The target was a bacterial ribbon-helix-helix protein of the CopG family.

Target sequence: MKRPRVPVTVSVPSELAVRFEKLAKTEAKNKSQLFRDMFTAYEQRRREEEFHRLQRYGVRQARKKGLVTEAEVEALVLQGR

Starting minibinder sequence: MTVIEKARRAHEILASKEQSEEGKEHLKVISESINAFAEHRAGGSPPRVLYKLLFLIFESMIRLIEQMPEPDEELDGLMDGLREDLREIKAMM

Here is the predicted structure of the unmutated complex.
């Protein structure tokens, strides 16, 4: 069985470290639990931001080709036309 | 082949043929969209998100294919497979 934990060392402003520890206690979490929750939330936000950027790109490209409804484009794509 | 494998291979074929700077920029966005699809699938994102990403990938590739001077049999087969993948994900929505 592989060991699941690896230390991660970062330097942060002291005020931030104090706030991090206070938040962990408020939520009844150790530092590792809070770090994982924060990183997971960050990853989700990053994925959402990238998804929205890519969707906006797709909309702009569709407009360059003239406007048809999204449903019409989808039907053509899925039918193989 | 998996959805991701088909998409990456199709991207590779298209990239090997593209000469214009506009087309190369389009291919970069396609690559980013494939990576986003892979990350979202691994992260358990709902079918509607996976569908929209794959649809963007597929539709963008079709626009490049329309500009190709000659058809590519392997690429056409990959696109047929990706279309079926779109239908399958759509059915999960």
């Amino acid at each position: 069985m592989k060991r699941p934990r690896v230390p991660v060392t970062v330097s942060v402003p002291s005020e931030l470290a104090v706030r991090f520890e206070k938040l962990a206690k408020t939520e009844a979490k150790n530092k590792s639990q809070l770090f994982r929750d924060m990183f997971t939330a960050y990853e989700q936000r990053r994925r959402e931001e990238e998804f929205h950027r890519l969707q906006r790109y797709g909309v702009r490209q569709a407009r360059k080709k003239g406007l048809v409804t999204e449903a019409e484009v989808e039907a053509l794509v899925l039918q193989g036309r | 082949m998996t959805v991701i494998e088909k998409a990456r291979r199709a991207h590779e074929i298209l990239a090997s043929k593209e000469q214009s700077e506009e087309g190369k920029e389009h291919l970069k966005v396609i690559s980013e969209s494939i990576n986003a699809f892979a990350e979202h699938r691994a992260g358990g994102s709902p079918p509607r998100v996976l569908y929209k990403l794959l649809f963007l990938i597929f539709e963008s590739m079709i626009r490049l294919i329309e500009q190709m001077p000659e058809p590519d049999e392997e690429l056409d087969g990959l696109m047929d497979g990706l279309r079926e993948d779109l239908r399958e994900i759509k059915a999960m929505m």

Nothing was measured; all structures and effects on binding were computed.

## Mutant 1: F55A/L56V

With F55A/L56V included, the binder was predicted to fall far below the starting design, which served as the template until a mutant improved on it. In binder helix 3, Phe55 had packed against target Val73, Glu74 and Val77, and Leu56 against target Leu54. No reliable complex emerged, possibly because both smaller side chains buried less nonpolar surface.

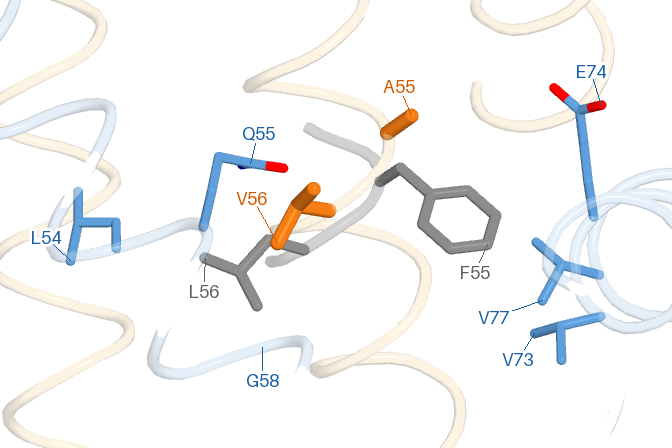
F55A/L56V overlaid on the template pose, with old side chains gray, new ones orange and target residues, including Leu54, Val73 and Val77, blue. Only one of the repeated predictions is pictured each time, with dashes for its possible hydrogen bonds; only those that persist from model to model count as bonds in the text.

## Mutant 2: L56N

L56N was predicted to be highly unfavorable for binding. Binder Leu56 had rested against target Leu54, and the mutant could not be placed with confidence. Asparagine is similar in size but polar, suggesting that this site needed hydrophobic character.

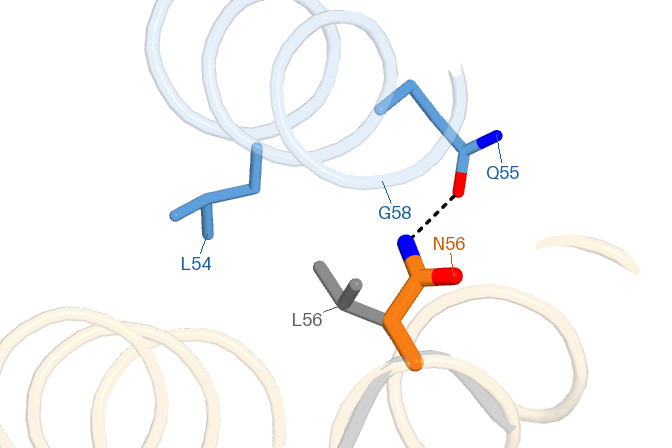
L56N beside target Leu54, Gln55 and Gly58.

## Mutant 3: R83N/R87M

R83N/R87M was modelled as probably a much worse binder. These helix 4 arginines had hydrogen-bonded to the target backbone at Val77 and Leu78, respectively, and both lay against Leu78. The binding mode became uncertain, perhaps because neither replacement offered a long hydrogen-bond donor.

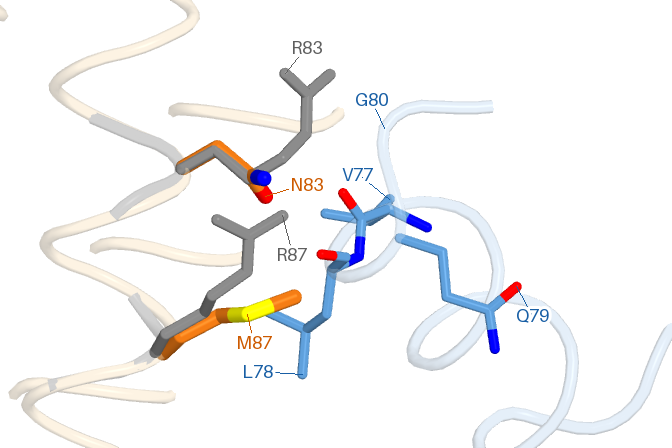
R83N/R87M on the template pose, near target Val77, Leu78 and Gly80.

## Mutant 4: A36Y

A36Y was flagged for a possible large loss of predicted affinity. Ala36, in binder helix 2, had only grazed target Glu50 and Leu54. Tyrosine may have been too bulky for that space, although no dependable structure showed this.

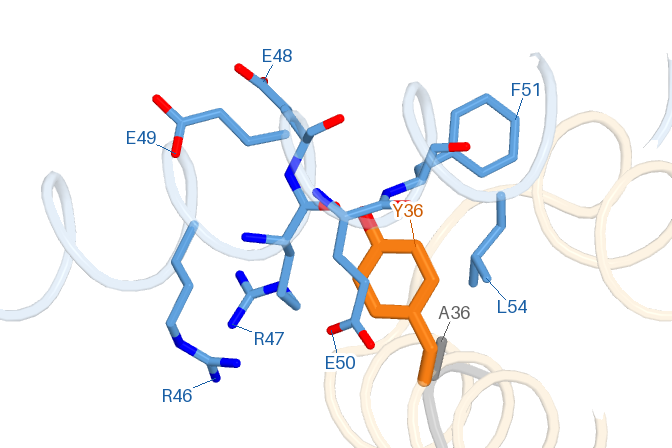
A36Y on the template pose, near target Glu50, Phe51 and Leu54.

## Mutant 5: V29A

A binder carrying V29A was expected to underperform the template by a wide margin. Val29 in helix 2 had packed against target Tyr57. Alanine yielded no convincing complex, plausibly because it covered too little of the ring.

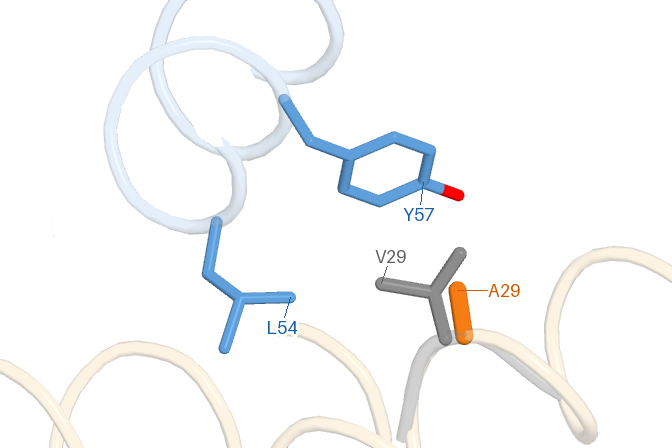
V29A on the template pose, with target Leu54 and Tyr57.

## Mutant 6: L56I/R87P

L56I/R87P was computed to be strongly unfavorable for binding. Binder Leu56 had contacted target Leu54, and binder Arg87 target Leu78; the mutant's contacts could not be assigned. Isoleucine's branching may have fitted poorly, or proline may have distorted helix 4.

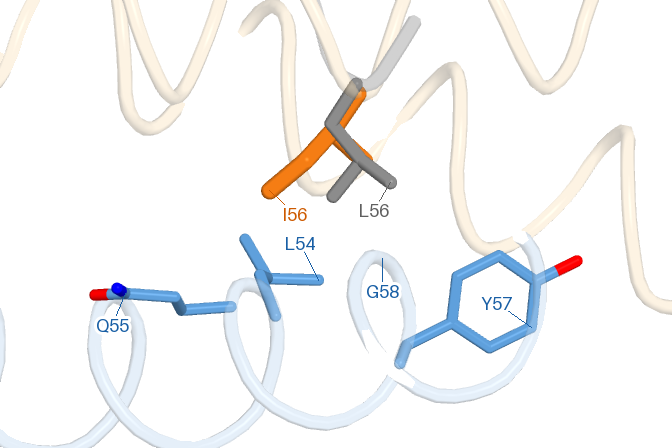
L56I with target Leu54, Gln55 and Tyr57.

## Mutant 7: H26Y

H26Y was predicted to give a much poorer binder. His26 in helix 2 had hydrogen-bonded to target Tyr57. The longer tyrosine may have been unable to keep that geometry, but its placement was unresolved.

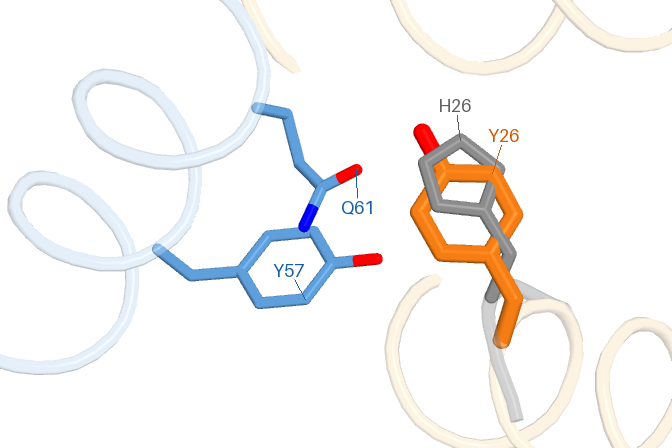
H26Y on the template pose, with target Tyr57 and Gln61.

## Mutant 8: G43A

G43A was flagged for a possible gain in predicted affinity. Gly43 in binder helix 2 had made no steady contact, whereas alanine packed against target Arg47 and may also have stabilized the helix. Binder Glu39 lost its packing with Arg47, while binder Glu25 and His26 gained packing with target Tyr57 and Gln61, respectively. This mutant became the template.

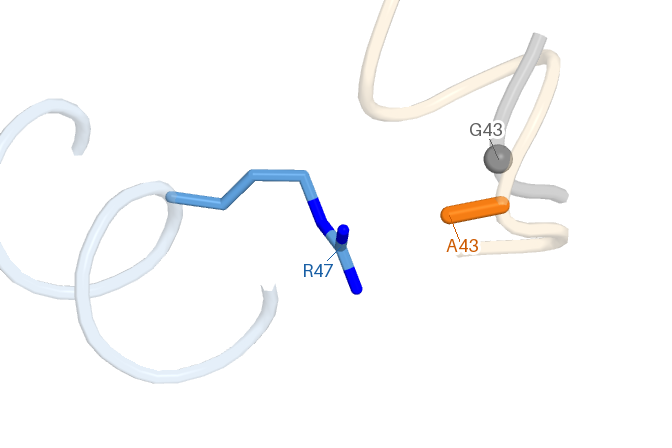
G43A beside target Arg47.

## Mutant 9: K52F/F55N

With K52F/F55N present, predicted binding fell far short of the template. Binder Lys52 had lain against target Phe51 and Gln55, and Phe55 against target Val73, Glu74 and Val77. No trustworthy pose remained. Asparagine probably suited the valines poorly, though the substitutions were not separated.

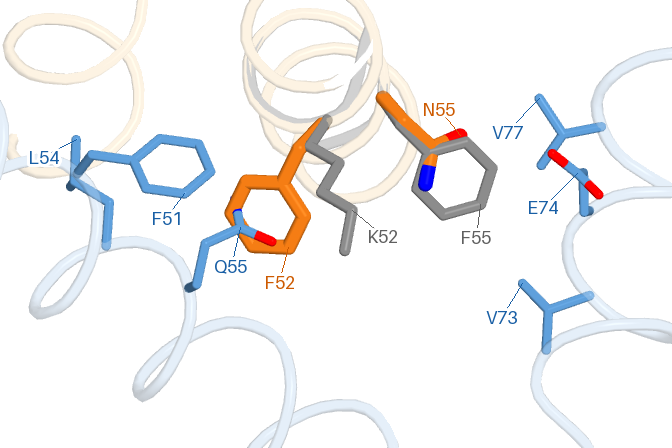
K52F/F55N on the template pose, near target Phe51, Val73 and Val77.

## Mutant 10: E22Q

E22Q was predicted to be neutral for binding. Glu22 in helix 2 had only brushed target Gln61, and glutamine made no lasting contact, consistent with a peripheral site. Binder Glu25 also lost its packing with target Tyr57. The substitution was not retained.

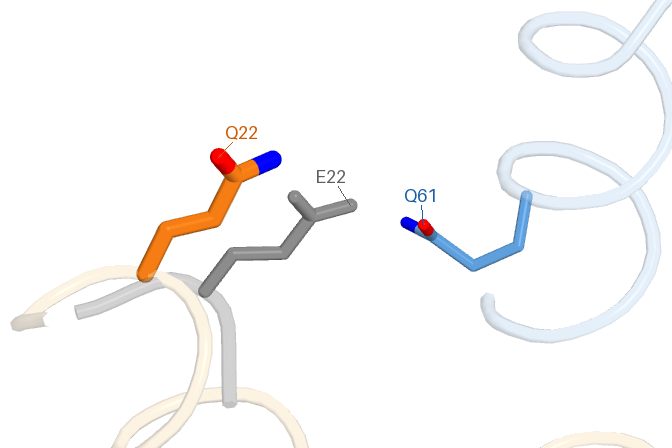
E22Q near target Gln61.

## Mutant 11: H40Y

H40Y was modelled as probably a worse binder. Like histidine, tyrosine at this helix 2 site packed against target Arg47 and hydrogen-bonded to its backbone, and it also reached target Phe51 and the Glu48 backbone. Binder Ala43, however, lost contact with Arg47, which may have outweighed the additions.

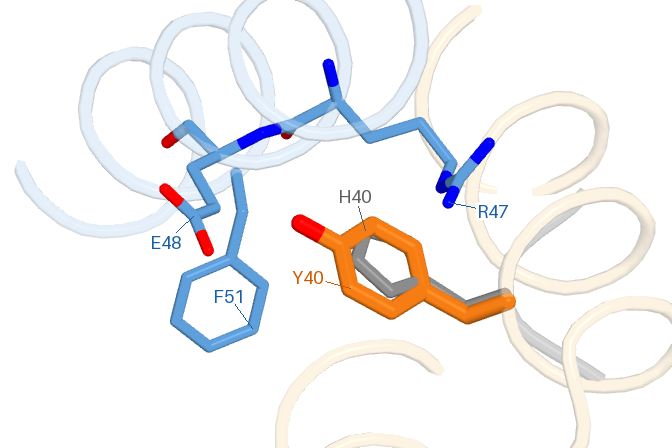
H40Y with target Arg47, Glu48 and Phe51.

## Mutant 12: E32V

E32V was flagged for a possible steep drop in computed affinity. Glu32 in helix 2 had formed a salt bridge with target Arg53, and the mutant had no well-defined pose. Valine removed the charge, but it is also short, branched and poorly suited to helices, so the cause was ambiguous.

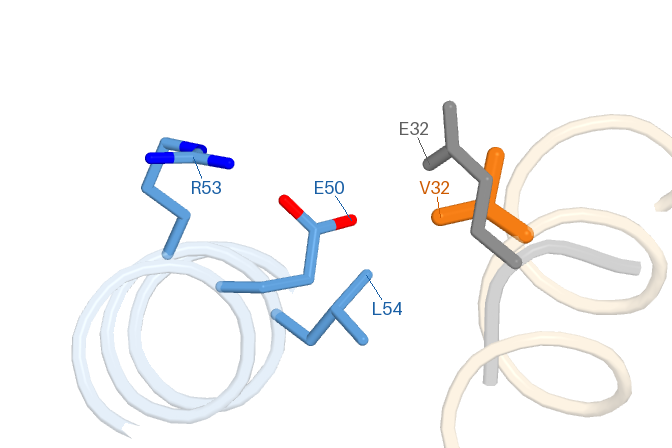
E32V with target Glu50, Arg53 and Leu54.

## Mutant 13: F55Y/R63K

A binder containing F55Y/R63K was expected to trail the template badly. Binder Phe55 had covered target Val73 and Val77, while Arg63, also in helix 3, had hydrogen-bonded to the target Gln61 backbone and contacted Lys65. No reliable complex was obtained; either a buried hydroxyl or lysine's shorter reach could have been responsible.

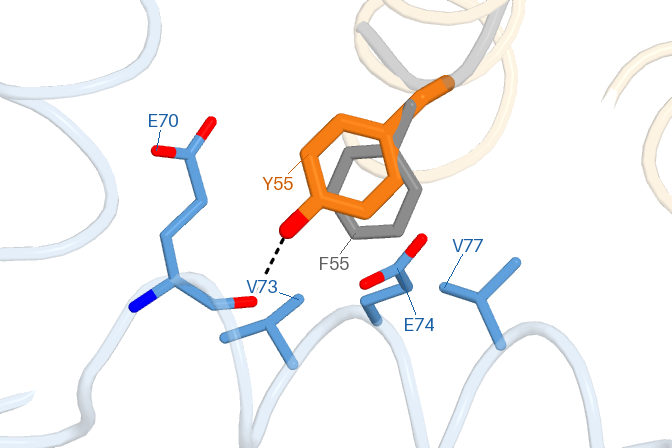
F55Y with target Glu70, Val73, Glu74 and Val77.

## Mutant 14: V49W

V49W was predicted to be very unfavorable for binding. Val49 in helix 3 had sat against target Phe51. The mutant's position was indeterminate, perhaps because the large indole crowded that contact.

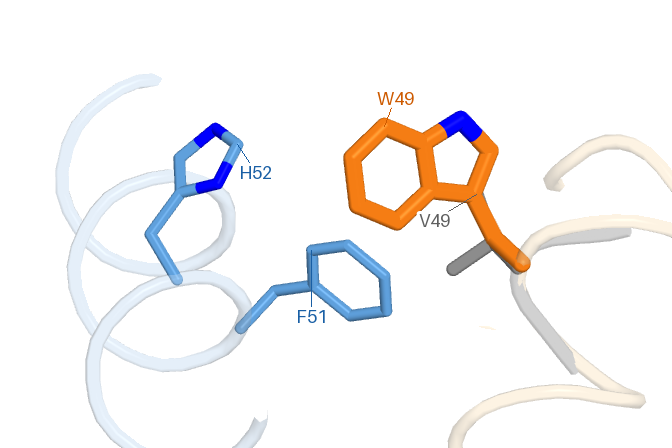
V49W on the template pose, with target Phe51 and His52.

## Mutant 15: E59F

E59F was modelled as probably a better binder. Glu59 in helix 3 had scarcely reached target Val73, whereas phenylalanine packed among target Gln61, Ala62, Leu67 and Val73. The ring appeared to fill a largely nonpolar patch ill suited to a carboxylate. Binder Lys52 and Arg87 also gained hydrogen bonds to target Gln55 and Gly80, respectively. E59F joined G43A in the template.

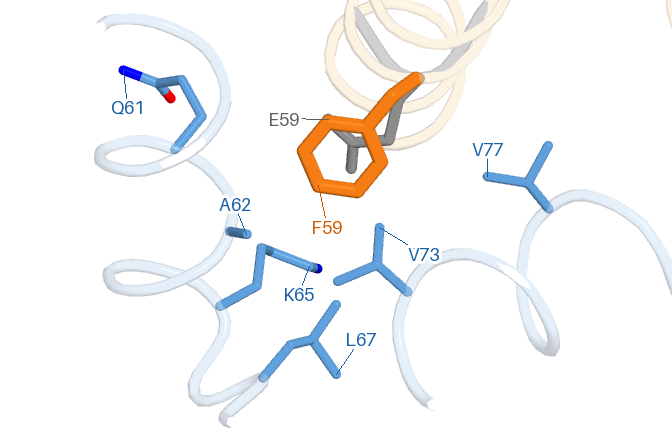
E59F among target Gln61, Ala62, Leu67 and Val73.

## Mutant 16: E66N/R87A

E66N/R87A was flagged for a possible loss of predicted affinity. Binder Glu66 in helix 3 had formed a salt bridge with target Lys65, and Arg87 had hydrogen-bonded to the target backbone at Leu78 and Gly80. Neither replacement held a steady contact, and binder Arg63 and Arg83 also lost bonds to the target backbone, so the cost may have been shared.

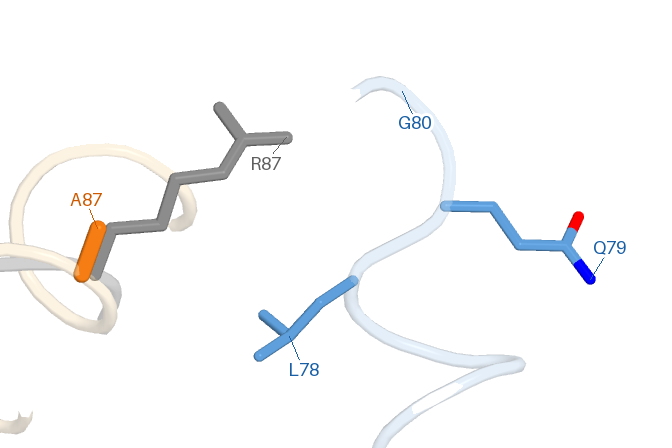
R87A near target Leu78, Gln79 and Gly80.

## Mutant 17: E32K

With E32K included, the binder was predicted to track the template closely. The salt bridge to target Arg53 disappeared, and lysine only skimmed target Glu50 and Leu54. The bridge therefore seemed dispensable in this template, and valine's earlier failure more likely reflected its shape or nonpolar character. The template kept Glu32.

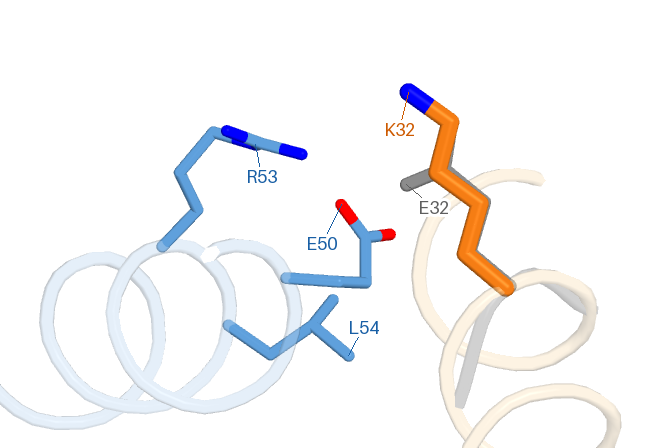
E32K with target Glu50, Arg53 and Leu54.

## Mutant 18: L56F/L86R

L56F/L86R was computed to be severely unfavorable for binding. Binder Leu56 and Leu86, the latter in helix 4, had packed against target Leu54 and Leu78, respectively. No credible pose was found, which could reflect excess bulk at the first site or a buried charge at the second.

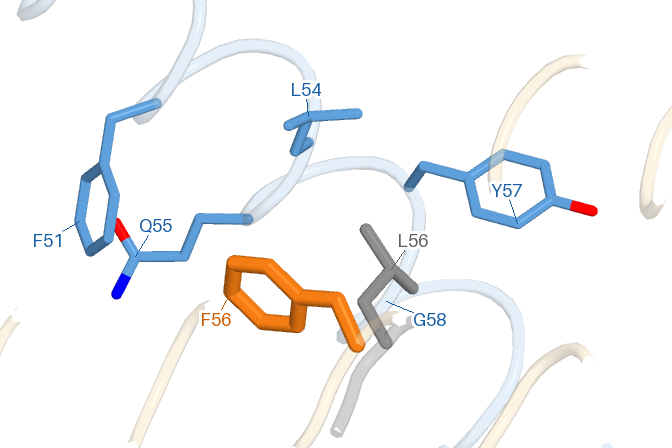
L56F with target Phe51, Leu54 and Tyr57.

## Mutant 19: F55L/F58M

F55L/F58M was modelled as a likely improvement in binding. In helix 3, Leu55 kept phenylalanine's contacts with target Val73, Glu74 and Val77 and added Glu70, while Met58 preserved the contact with Val77. Binder Tyr51 gained packing with target Glu70, and binder Ile62 with target Leu76 and Val77, although binder Arg87 lost its hydrogen bonds to the target backbone. The slimmer pair may have let the helices settle together, but neither substitution could be credited alone. Both were retained.

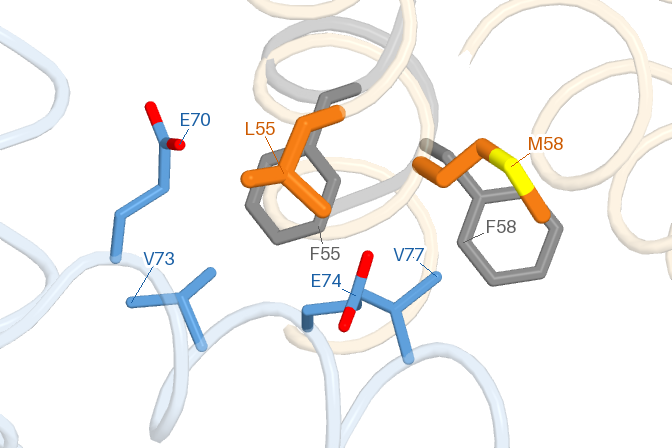
F55L/F58M with target Glu70, Val73, Glu74 and Val77.

## Final design and target preferences

The best design carried G43A/F55L/F58M/E59F and was predicted to bind far better than the starting design, with a confidently modelled interface.

Final sequence: MTVIEKARRAHEILASKEQSEEGKEHLKVISESINAFAEHRAAGSPPRVLYKLLLLIMFSMIRLIEQMPEPDEELDGLMDGLREDLREIKAMM

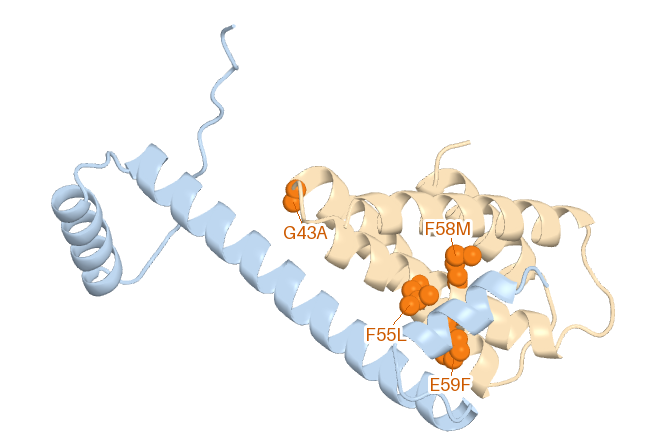
The final complex, with the target pale blue, the binder pale orange and side chains that differ from the start as orange spheres.

The predictions favored a hydrophobic face on binder helix 3: Val49 against target Phe51, Leu56 against target Leu54, Leu55 and Met58 against target Val77, and Phe59 in the patch around target Leu67 and Val73. In binder helix 2, they favored His26 and Val29 beside target Tyr57, a small residue at position 36, and His40 and Ala43 against target Arg47. Position 32 accepted a long side chain of either charge, but not valine.

Evidence from paired substitutions also supported keeping binder Arg63 and Glu66 near target Lys65, and binder Arg83, Leu86 and Arg87 around target Leu78. The predictions disfavored large aromatic replacements at binder positions 26, 36, 40 and 49, truncation at 29, and a polar residue at 56. Every mutant with a very small or more polar residue at 55 also fared poorly, though each carried a second substitution.